Scientist: The chemical problem here is a surface that is greasy and charged at once. The target, tRNA pseudouridine synthase A, offers isoleucine, leucine, tyrosine and proline side chains with arginines set among them. A binder has to cover the greasy parts without stranding a charge or leaving an arginine unanswered. The enzyme converts uridine to pseudouridine in tRNA.
Target sequence: MPTFRLTIEYDGTGYHGWQVQPGMSTIQGVLEHAMARIIGTHVHVRGAGRTDAGVHATGQVASLRADFRYPPDILQRALTSLLPPDIVVTRVEEAPDGFDAQHWAHWKRYRYTLLMRPYPSALERRSSLFVPRPLQIEAMVEAAKVLMGRHDFTSFQAAQSSAKHPVRQVFLAQFRQEGQHLLFDIAADGFLRHMIRIIMGTLLDVGRGKLTPDDLKAILEARDRNQASKTLSPHALCLLEVGYMAFSGNNASSSEETPDGVPMD
Starting binder, 72 residues: MSKEKRIEFAFLMIESYAKLEELEEEIKKNGGDEELKKKYEELKKLLEEAMKIKDDEEAYNRYYNIFKKFVQ

Modelled complex:
């Protein structure tokens, strides 16, 4: 029974996250339903990143096993015809036996987008966080450096959530300003529940002058969620990419050309 | 093009690949029937051509009736 790798784009607005939940519309549930219609039996779709309710993706990766003996492009076309317009499988490829989109992933990269101007955007209301007042961006950049490397991220974990292993390796934590947008890219070997949204909430308080970069360091070291700022809205967060090879972060100023972790023929 | 037609055509292409597989197996089992081999090669070529067309409406308009005849 072949294994397939899916690359998936979705607008998360109408969904209760990636993960199937009883009685809830989820990205995984819609994909599994479409696959069952194609294959004739249930197909489990395993995602690399379990995105929160309302979080988007341009480069989510999933794996599945299905008795489908025809070209992957036919599977992609069938999925495209069955899926609602806010979920698009952009690529289907045969993967090595045992490929596991979650387990084989070395890192995931997300972007949180702030819209910095005195009035909101009708067209970006579902993909950016409106910020009407100027931010101390240099302070936010300095604070973000604290996140780099291996740390216990308990302070940036959702309340009433208890990961057995709250230690994560952050490979990238970087701001980039593009016109009226402030983009925050973060890449890590994994993320705790709500972690990026809590981090971004805390960085936003740094940008507003409520916290200093040294305060961010103290919060990280406190290992206490109550010290961090509020969890920001999910709609400005997008899963951009899942990496199956070691992270290559030393060339931040140029295009990434590193191949995906899927073995070549 | 309606969502129903997109779904119908996607499944017709799957059925056409299943037909191609059926023809291949019949050729292996029965040997050198030239009519069967010609049918196999024709369908294979048409599917390869259809796969290159990215516009679903164009692919439907060109190939729907052709593939429908093969799977009947």
């Amino acid at each position: 029974m072949p294994t397939f790798r899916l690359t998936i784009e979705y607008d998360g607005t109408g969904y209760h996250g990636w993960q199937v939940q009883p009685g809830m519309s989820t990205i995984q549930g819609v994909l599994e339903h479409a696959m069952a219609r194609i294959i004739g039996t249930h197909v489990h779709v395993r995602g690399a990143g379990r995105t929160d309710a309302g979080v988007h993706a341009t480069g989510q990766v999933a794996s599945l096993r299905a008795d489908f003996r025809y070209p992957p492009d036919i599977l992609q076309r069938a999925l495209t015809s069955l899926l609602p317009p806010d979920i698009v499988v952009t690529r289907v490829e045969e993967a090595p036996d045992g490929f596991d989109a979650q387990h084989w992933a070395h890192w995931k990269r997300y972007r949180y987008t702030l819209l910095m101007r005195p009035y909101p955007s009708a067209l970006e209301r579902r993909s950016s966080l409106f910020v009407p007042r100027p931010l101390q961006i240099e302070a936010m950049v300095e604070a973000a450096k604290v996140l780099m490397g291996r740390h216990d991220f308990t302070s940036f974990q959702a309340a009433q959530s208890s990961a057995k292993h709250p230690v994560r390796q952050v490979f990238l934590a970087q701001f980039r300003q593009e016109g009226q947008h402030l983009l925050f890219d973060i890449a890590a070997d994994g993320f705790l529940r709500h972690m990026i949204r809590i981090i971004m909430g805390t960085l936003l308080d740094v940008g507003r002058g409520k916290l200093t970069p040294d305060d961010l360091k103290a919060i990280l070291e406190a290992r206490d969620r109550n010290q961090a700022s509020k969890t920001l809205s999910p709609h400005a967060l997008c899963l951009l990419e899942v990496g199956y090879m070691a992270f290559s972060g030393n060339n931040a100023s140029s295009s990434e050309e590193t191949p995906d972790g899927v073995p070549m023929d | 093009m309606s969502k129903e037609k997109r779904i119908e055509f996607a499944f017709l292409m799957i059925e056409s690949y299943a037909k191609l597989e059926e023809l291949e197996e019949e050729i292996k089992k029965n040997g050198g029937d030239e009519e069967l081999k010609k049918k196999y090669e024709e369908l294979k070529k048409l599917l390869e051509e259809a796969m290159k067309i990215k516009d679903d409406e164009e692919a439907y308009n060109r190939y729907y009736n052709i593939f429908k005849k093969f799977v009947q």

Colleague: In the starting model, helix 1 of the binder does most of the work. Its Ile7, Ala10, Phe11, Met13, Ile14 and Tyr17 lie along the target's Arg37, Ile38, Phe68, Tyr70, Pro71, Ile74, Ala78, Ser81 and Leu82. Binder Lys3 hydrogen-bonds to the target's backbone at Ser81 and Leu83, and Glu21 forms a salt bridge with target Arg69. Met51 in helix 2 and Ile53 in the loop after it use their own backbone to hydrogen-bond target Arg77. Nothing here has been measured in a lab: the structures are predicted, and each effect is called from the model's own rating of the interface.

Scientist: First trial: Glu21 to Asn, near the end of helix 1, with Lys45 to Arg in helix 2. Does the pair weaken the interaction between binder and target?

Colleague: Yes, the interaction is predicted to weaken. Glu21 had paired with target Arg69 and hydrogen-bonded Tyr70; Asn21 only grazes both. Asn carries no charge to answer an arginine, which may be the reason. Residue 45 touches nothing steadily before or after. The starting design remains the running best.

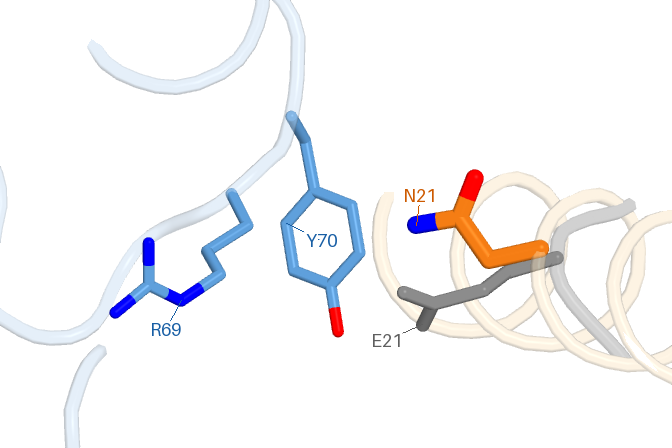
Close-up of Glu21 to Asn, with the old side chain in gray, the new one in orange and target Arg69 and Tyr70 in blue. Each close-up shows one of several predicted models, with close polar atoms joined by dashes; the text counts only contacts that most of the models share.

Scientist: Next, two mutations in helix 1: Lys3 to Arg and Ile14 to Val. Would this variant hurt the binder's grip on the target?

Colleague: Yes, binding is predicted to be far weaker. The model can't place the variant reliably, so there are no new contacts to read. Ile14 had sat against target Phe68, Tyr70 and Ile74, and the smaller Val may fill that spot less well. Lys3 to Arg at least keeps the positive charge. The trial can't separate the two, and the start stays the running best.

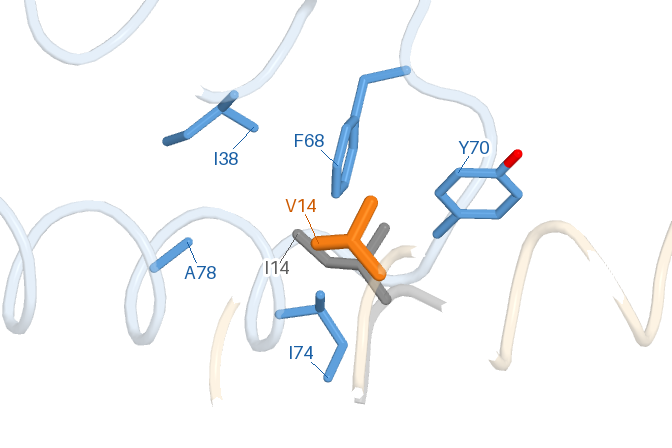
Close-up of Ile14 to Val, with target Ile38, Phe68, Tyr70, Ile74 and Ala78.

Scientist: Now four together: Ala10 to Leu, Tyr17 to Lys and Glu21 to Trp in helix 1, and Ala50 to Trp in helix 2. Improves, impairs or maintains binding?

Colleague: Likely impairs, and by a wide margin. Again no dependable placement comes out. In the running best, Tyr17 covers target Tyr70, Pro71 and Ile74, Ala10 meets Ala78, Glu21 pairs with Arg69, and Ala50 just reaches Arg77. One plausible cost is a charged Lys where an aromatic ring met a greasy patch, but any of the four could share the blame. None is kept.

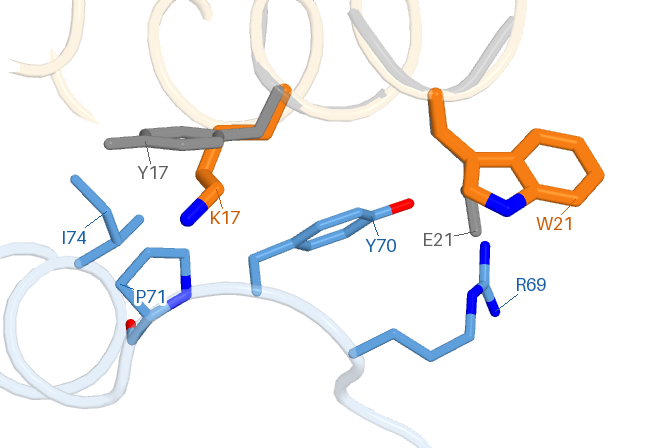
Close-up of Tyr17 to Lys and Glu21 to Trp, the variant laid onto the earlier design's pose, with target Arg69, Tyr70, Pro71 and Ile74.

Scientist: Ala18 to Gly in helix 1 and Ala50 to Gly in helix 2. Does this variant retain less affinity for the target than the running best?

Colleague: Yes, it is predicted to retain much less. The contacts don't show why. Gly18 still brushes target Tyr70, the backbone at Gly50 gains a hydrogen bond to Arg77, and the backbone at binder Arg6 gains one to Ser81. Glycine makes helices more flexible, so a looser binder is a possible reason. The running best is unchanged.

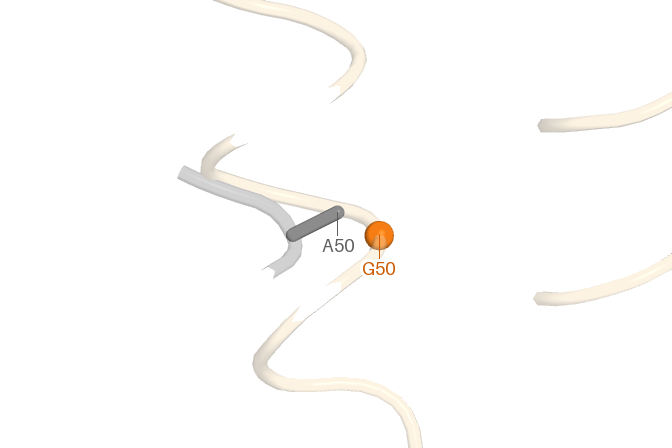
Close-up of Ala50 to Gly; no target residue is close enough to be drawn.

Scientist: What do Ile7 to Ala, Met13 to Gln, Ala50 to Gly and Ile53 to Val do to binding, taken together?

Colleague: They are predicted to weaken it badly, with no trustworthy pose. Ile7 had covered target Ser81 and Leu82, and Met13 had rested on Ile74. Ala is smaller and Gln is polar, so a loss of greasy contact would fit. Residue 53 had offered Arg77 a backbone hydrogen bond, which Val could in principle still make. The four can't be told apart, and all are dropped.

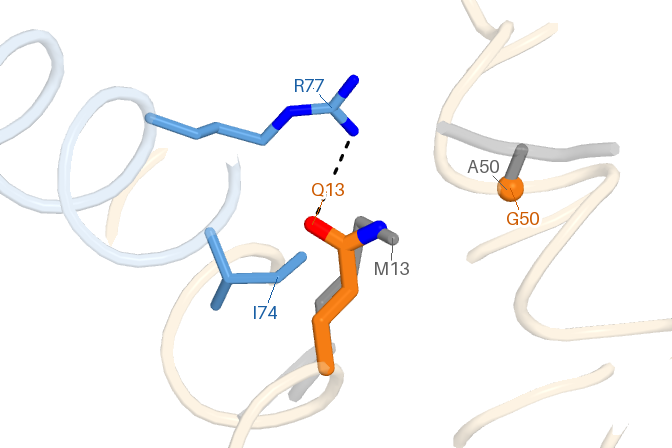
Close-up of Met13 to Gln and Ala50 to Gly, with target Ile74 and Arg77.

Scientist: Four in helix 1: Ala10 to Ile, Phe11 to Ala, Ile14 to Asn and Glu21 to Gln. Do they weaken the interaction?

Colleague: Yes, severely, by the prediction, and the binder settles in a different pose. Phe11 had covered target Arg37, Ile38 and Leu82; Ala11 holds nothing steadily. Asn14 now hydrogen-bonds Asp73 and Arg77, Ile10 lands on Pro71 and Ile74, and Gln21 has lost the salt bridge to Arg69. Losing the large Phe ring may be part of what shifts the helix. The start is still the running best.

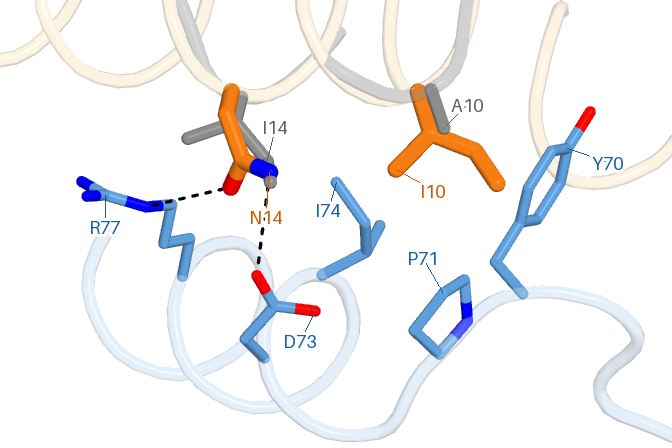
Close-up of Ile14 to Asn and Ala10 to Ile, the old binder laid onto the new pose, with target Tyr70, Pro71, Asp73, Ile74 and Arg77.

Scientist: Ala10 to Val and Tyr17 to Val, both in helix 1. Would that hurt the binder's grip?

Colleague: Yes, it is expected to weaken binding greatly, and the pose can't be relied on. Ala10 had touched target Ala78, while Tyr17 had spanned Tyr70, Pro71 and Ile74. Val17 is smaller and has no ring, so it probably covers less of that patch. What Val10 contributes is hidden here. Neither mutation is carried forward.

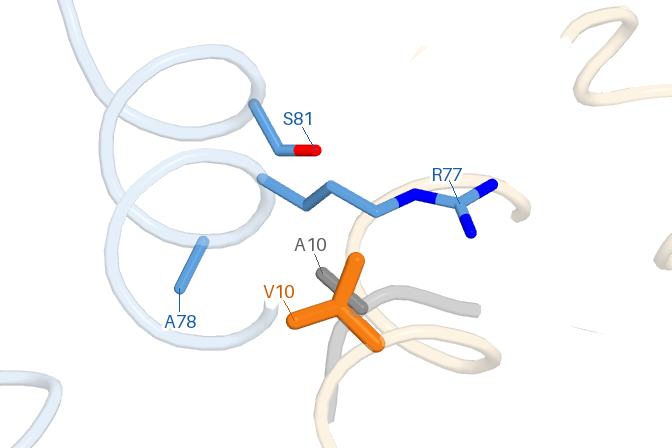
Close-up of Ala10 to Val, with target Arg77, Ala78 and Ser81.

Scientist: Ala18 to Val and Glu21 to Asp, late in helix 1. Improves, impairs or maintains?

Colleague: Likely impairs, though less drastically than the previous pair. Asp21 keeps both the salt bridge to target Arg69 and the hydrogen bond to Tyr70. Val18 sits more firmly on Tyr70 than Ala18 did, but Ile14 loses its own contact with that ring. The bulkier Val may be crowding Ile14 out. The running best stands.

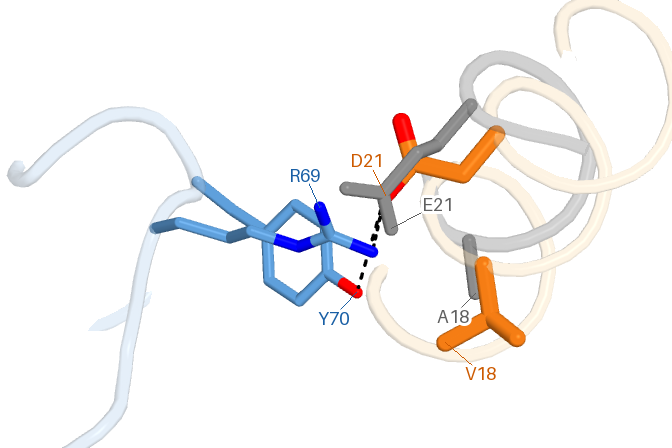
Close-up of Glu21 to Asp and Ala18 to Val, with target Arg69 and Tyr70.

Scientist: Ala10 to Val, Phe11 to Tyr and Glu21 to Arg in helix 1, plus Ile53 to Leu in the loop. Does this variant retain less affinity than the running best?

Colleague: Yes, far less is predicted, and the model commits to no pose. The clearest suspect is Arg21: it puts a positive charge where Glu21 had paired with the target's positive Arg69. Tyr11 also brings a polar hydroxyl to a spot where Phe11 met Ile38 and Leu82. The trial doesn't divide the blame, and nothing is kept.

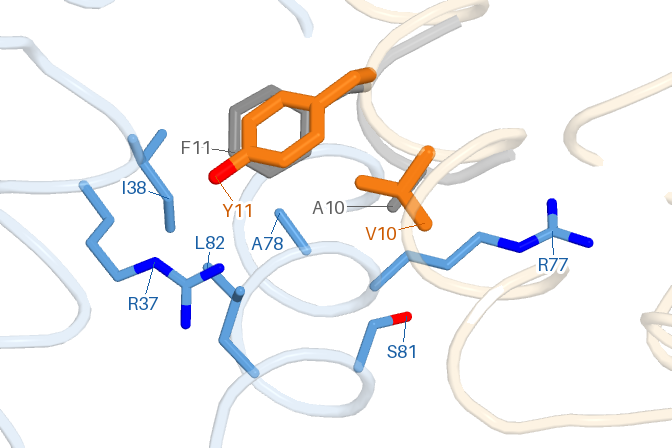
Close-up of Ala10 to Val and Phe11 to Tyr, with target Arg37, Ile38, Arg77, Ala78, Ser81 and Leu82.

Scientist: Arg6 to Tyr and Ile14 to Tyr in helix 1, Met51 to Phe in helix 2, Ile53 to Tyr in the loop. What do they do to binding?

Colleague: They weaken it heavily in the prediction, with no pose worth reading. Ile14 had nestled among target Phe68, Tyr70 and Ile74, and Met51 had covered Asp73 and Ile74. Three bulky rings arrive at once, plus a Phe for Met, so poor fit is a reasonable guess. Which one matters most is unknown. The start remains the running best.

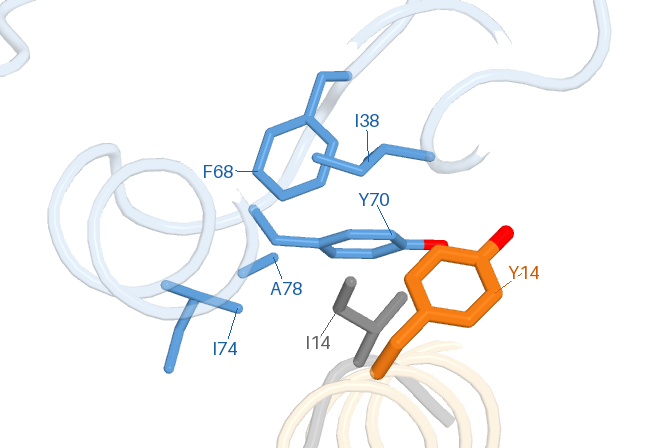
Close-up of Ile14 to Tyr, the variant laid onto the earlier design's pose, with target Ile38, Phe68, Tyr70, Ile74 and Ala78.

Scientist: Lys3 to Arg and Ala10 to Val in helix 1, Lys39 to Leu in helix 2, Tyr64 to Met in helix 3. Do they weaken the interaction?

Colleague: No, the interaction is predicted to tighten. Val10 reaches target Ile74 and Arg77 as well as Ala78, where Ala10 met only Ala78. Arg3 still hydrogen-bonds the target's backbone, now at Ser81 and Leu82. Residues 39 and 64 have no steady contact either way. Val's extra greasy surface may help, though the gain belongs to the set. All four mutations carry forward as the new running best.

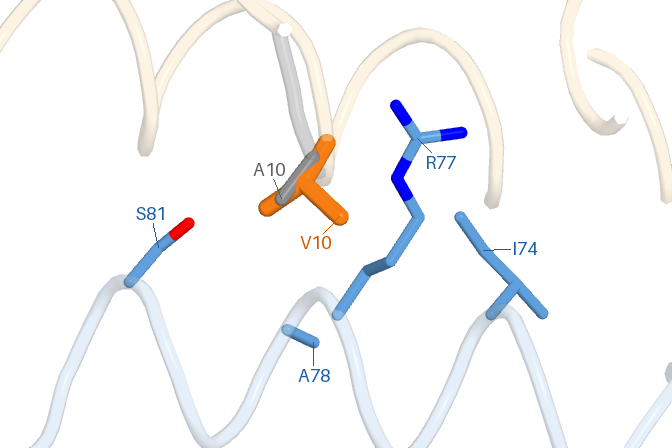
Close-up of Ala10 to Val, with target Ile74, Arg77, Ala78 and Ser81.

Scientist: On that background, Ser16 to Ala and Glu21 to Asn, both in helix 1. Would this hurt the grip?

Colleague: No, it is predicted to improve it. The salt bridge to target Arg69 goes, but the Asn21 side chain hydrogen-bonds that residue's backbone instead. Met13 gains contact with Arg77, and Ala18 with Tyr70. Residue 16 touches nothing steadily. Asn21 also appeared in the weaker first trial, with a different partner and background, so the charge on Glu21 isn't essential in every setting. Both mutations join the running best.

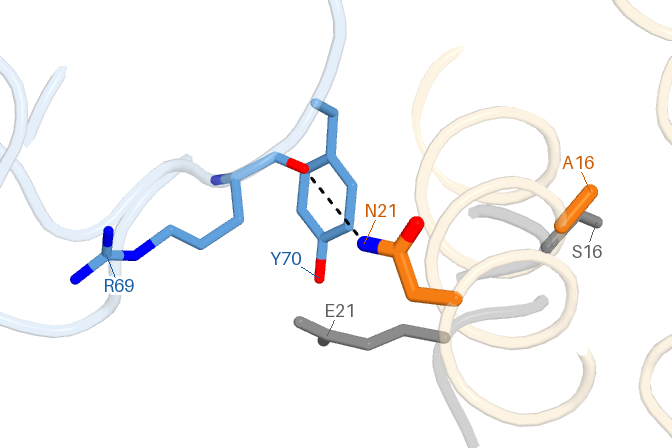
Close-up of Glu21 to Asn and Ser16 to Ala, with target Arg69 and Tyr70.

Scientist: Glu15 to Lys in helix 1 and Lys52 to Ala at the end of helix 2. Improves, impairs or maintains?

Colleague: Likely improves. Neither position has a steady target contact before or after, so the contacts don't explain the gain. Both mutations are kept in the new running best.

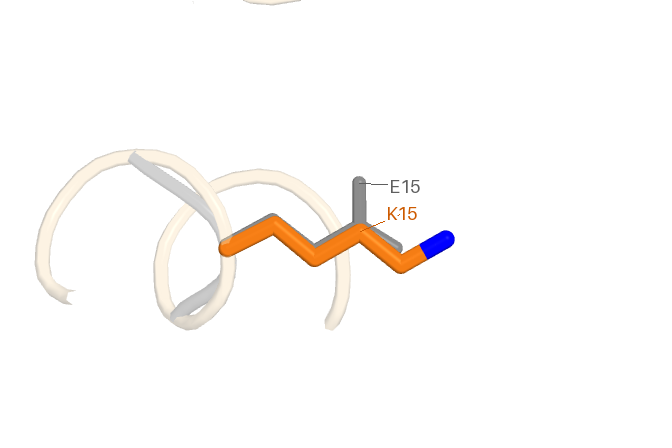
Close-up of Glu15 to Lys; no target residue is close enough to be drawn.

Scientist: Val10 back to Ala and Ala18 to Val in helix 1, Ala50 to Val in helix 2, Asp55 to Ala in the loop. Does this retain less affinity than the running best?

Colleague: Yes, much less is predicted, with no reliable pose. Val10 had covered target Arg77 and Ala78, Ala18 had touched Tyr70, and the backbone at Ala50 had hydrogen-bonded Arg77. Asp55 was only near Arg77. Ala10 gives up greasy surface, which may contribute, but four changes arrive together. The running best holds.

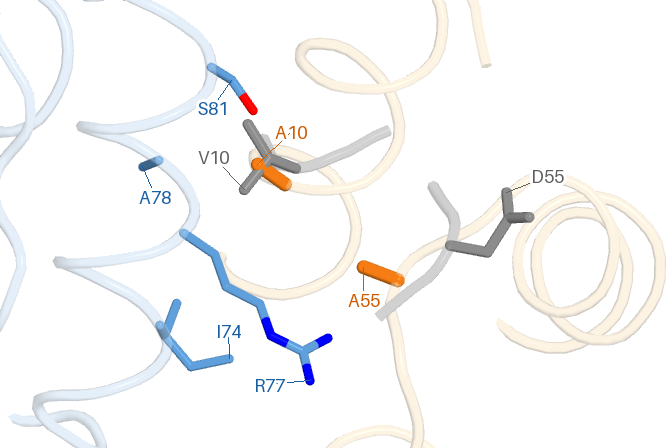
Close-up of Val10 to Ala and Asp55 to Ala, with target Ile74, Arg77, Ala78 and Ser81.

Scientist: Then Val10 to Phe in helix 1 with Ile53 to Val in the loop. What does that do to binding?

Colleague: It weakens binding greatly, by the prediction. Phe10 touches more, adding target Ile74 to Arg77 and Ala78, and Val53 keeps its backbone hydrogen bond to Arg77. But Met13 loses Arg77, and so does the backbone at Ala50. Phe may simply be too large here, pushing its neighbors off. Neither mutation is adopted.

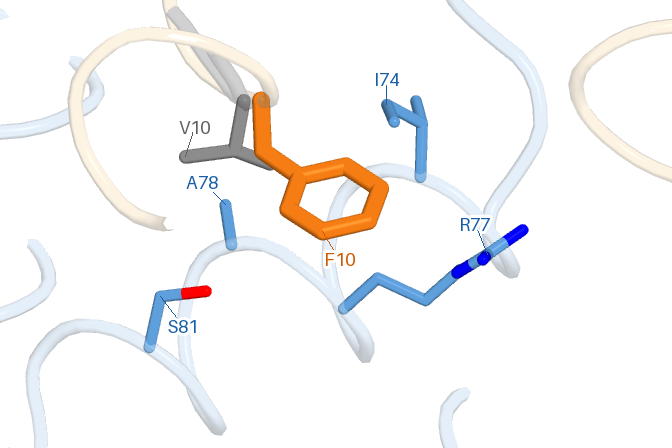
Close-up of Val10 to Phe, with target Ile74, Arg77, Ala78 and Ser81.

Scientist: Ala18 to Glu in helix 1, Ala50 to Ser in helix 2, Ile53 to Val in the loop, Asp56 to Leu in helix 3. Do they weaken the interaction?

Colleague: Yes, strongly, in the model. Asp56 had formed a salt bridge with target Arg77, and Leu56 has no charge to replace it, a likely part of the cost. Arg3 also drifts toward Arg37, another positive charge, and Ile7 leaves Ser81 and Leu82. Glu18 still meets Tyr70, and the backbones at 50 and 53 still bond Arg77. The running best is unchanged.

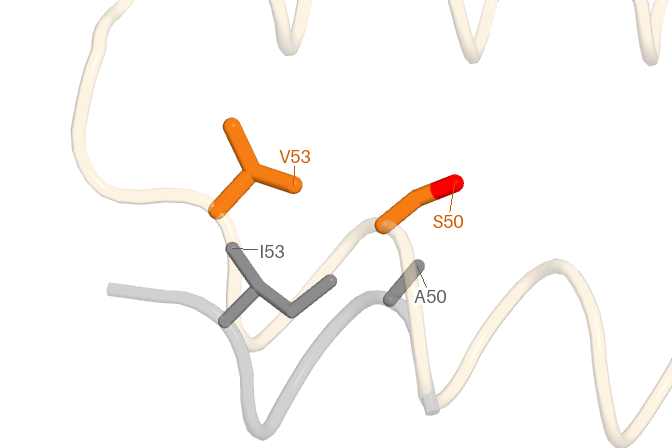
Close-up of Ala50 to Ser and Ile53 to Val; no target residue is close enough to be drawn.

Scientist: Met13 to Val and Ile14 to Ala, neighbors in helix 1. Would they hurt the grip?

Colleague: Yes, a large loss is predicted, and the pose is unreliable. Met13 had covered target Ile74 and Arg77, and Ile14 had rested on Tyr70. Both replacements are smaller, so lost greasy surface is the simplest reading. Neither is kept.

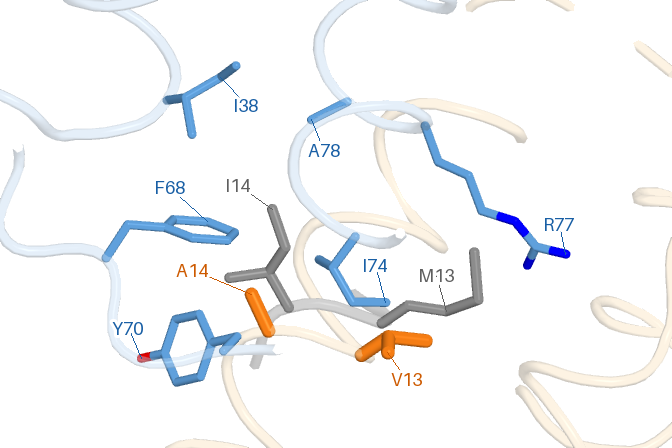
Close-up of Ile14 to Ala and Met13 to Val, with target Ile38, Phe68, Tyr70, Ile74, Arg77 and Ala78.

Scientist: Phe11 to Tyr and Met13 to Tyr, also in helix 1. Improves, impairs or maintains?

Colleague: Likely impairs, and severely, with no settled pose. Phe11 had lain against target Arg37, Ile38 and Leu82, and Met13 against Ile74 and Arg77. Tyr adds a polar hydroxyl at both greasy positions, which may be poorly accommodated. The running best stays as it was.

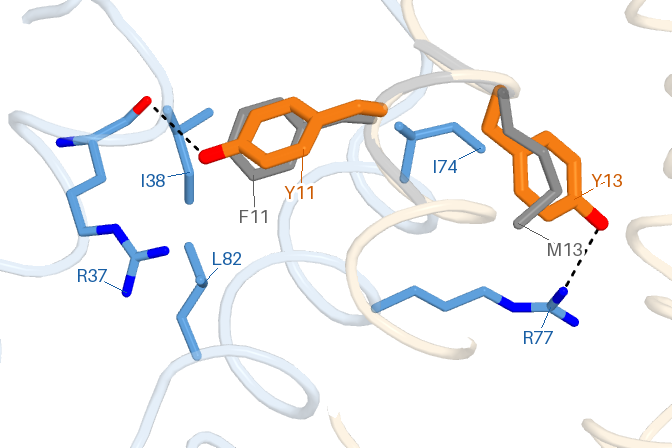
Close-up of Phe11 to Tyr and Met13 to Tyr, with target Arg37, Ile38, Ile74, Arg77 and Leu82.

Scientist: So which design ends up on top?

Colleague: The one carrying Lys3 to Arg, Ala10 to Val, Glu15 to Lys, Ser16 to Ala, Glu21 to Asn, Lys39 to Leu, Lys52 to Ala and Tyr64 to Met. It is predicted to bind far better than the start, though whether it binds at all is unknown.
Final binder: MSREKRIEFVFLMIKAYAKLNELEEEIKKNGGDEELKKLYEELKKLLEEAMAIKDDEEAYNRYMNIFKKFVQ

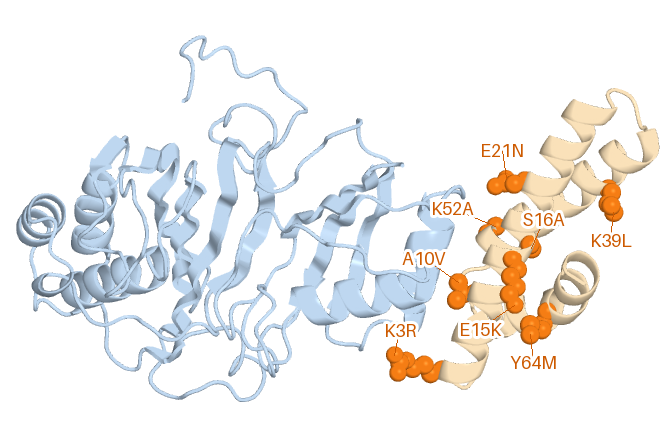
The whole final complex, target in pale blue and binder in pale orange, with the side chains that differ from the start as orange spheres.

Scientist: What does this target want from a binder, then?

Colleague: The predictions favor a greasy helix 1 face: Ile7 on target Ser81 and Leu82, Phe11 on Arg37, Ile38 and Leu82, Met13 on Ile74 and Arg77, Ile14 on Tyr70, and Tyr17 on Tyr70, Pro71 and Ile74. Every replacement tried at those five came in a set that lost heavily, whether smaller, polar or charged. Position 10 seems to suit a mid-sized Val: Ala, Leu, Ile and Phe give no better design, though Val itself failed alongside other changes. Small Ala18 fits beside Tyr70; Gly, Val and Glu there all came in losing sets.

Around the greasy face, polar groups should answer the target. A long, positive side chain at position 3 can reach the backbone near Ser81 and Leu82. At 21, Asn serves in the best design and Glu in the start, while Arg, which would face Arg69, looks like one to avoid. Arg77 wants Asp56 and the backbone hydrogen bonds from 50, 51 and 53, so that stretch is best left alone. No mutation was tried by itself, so these are leanings, not proofs.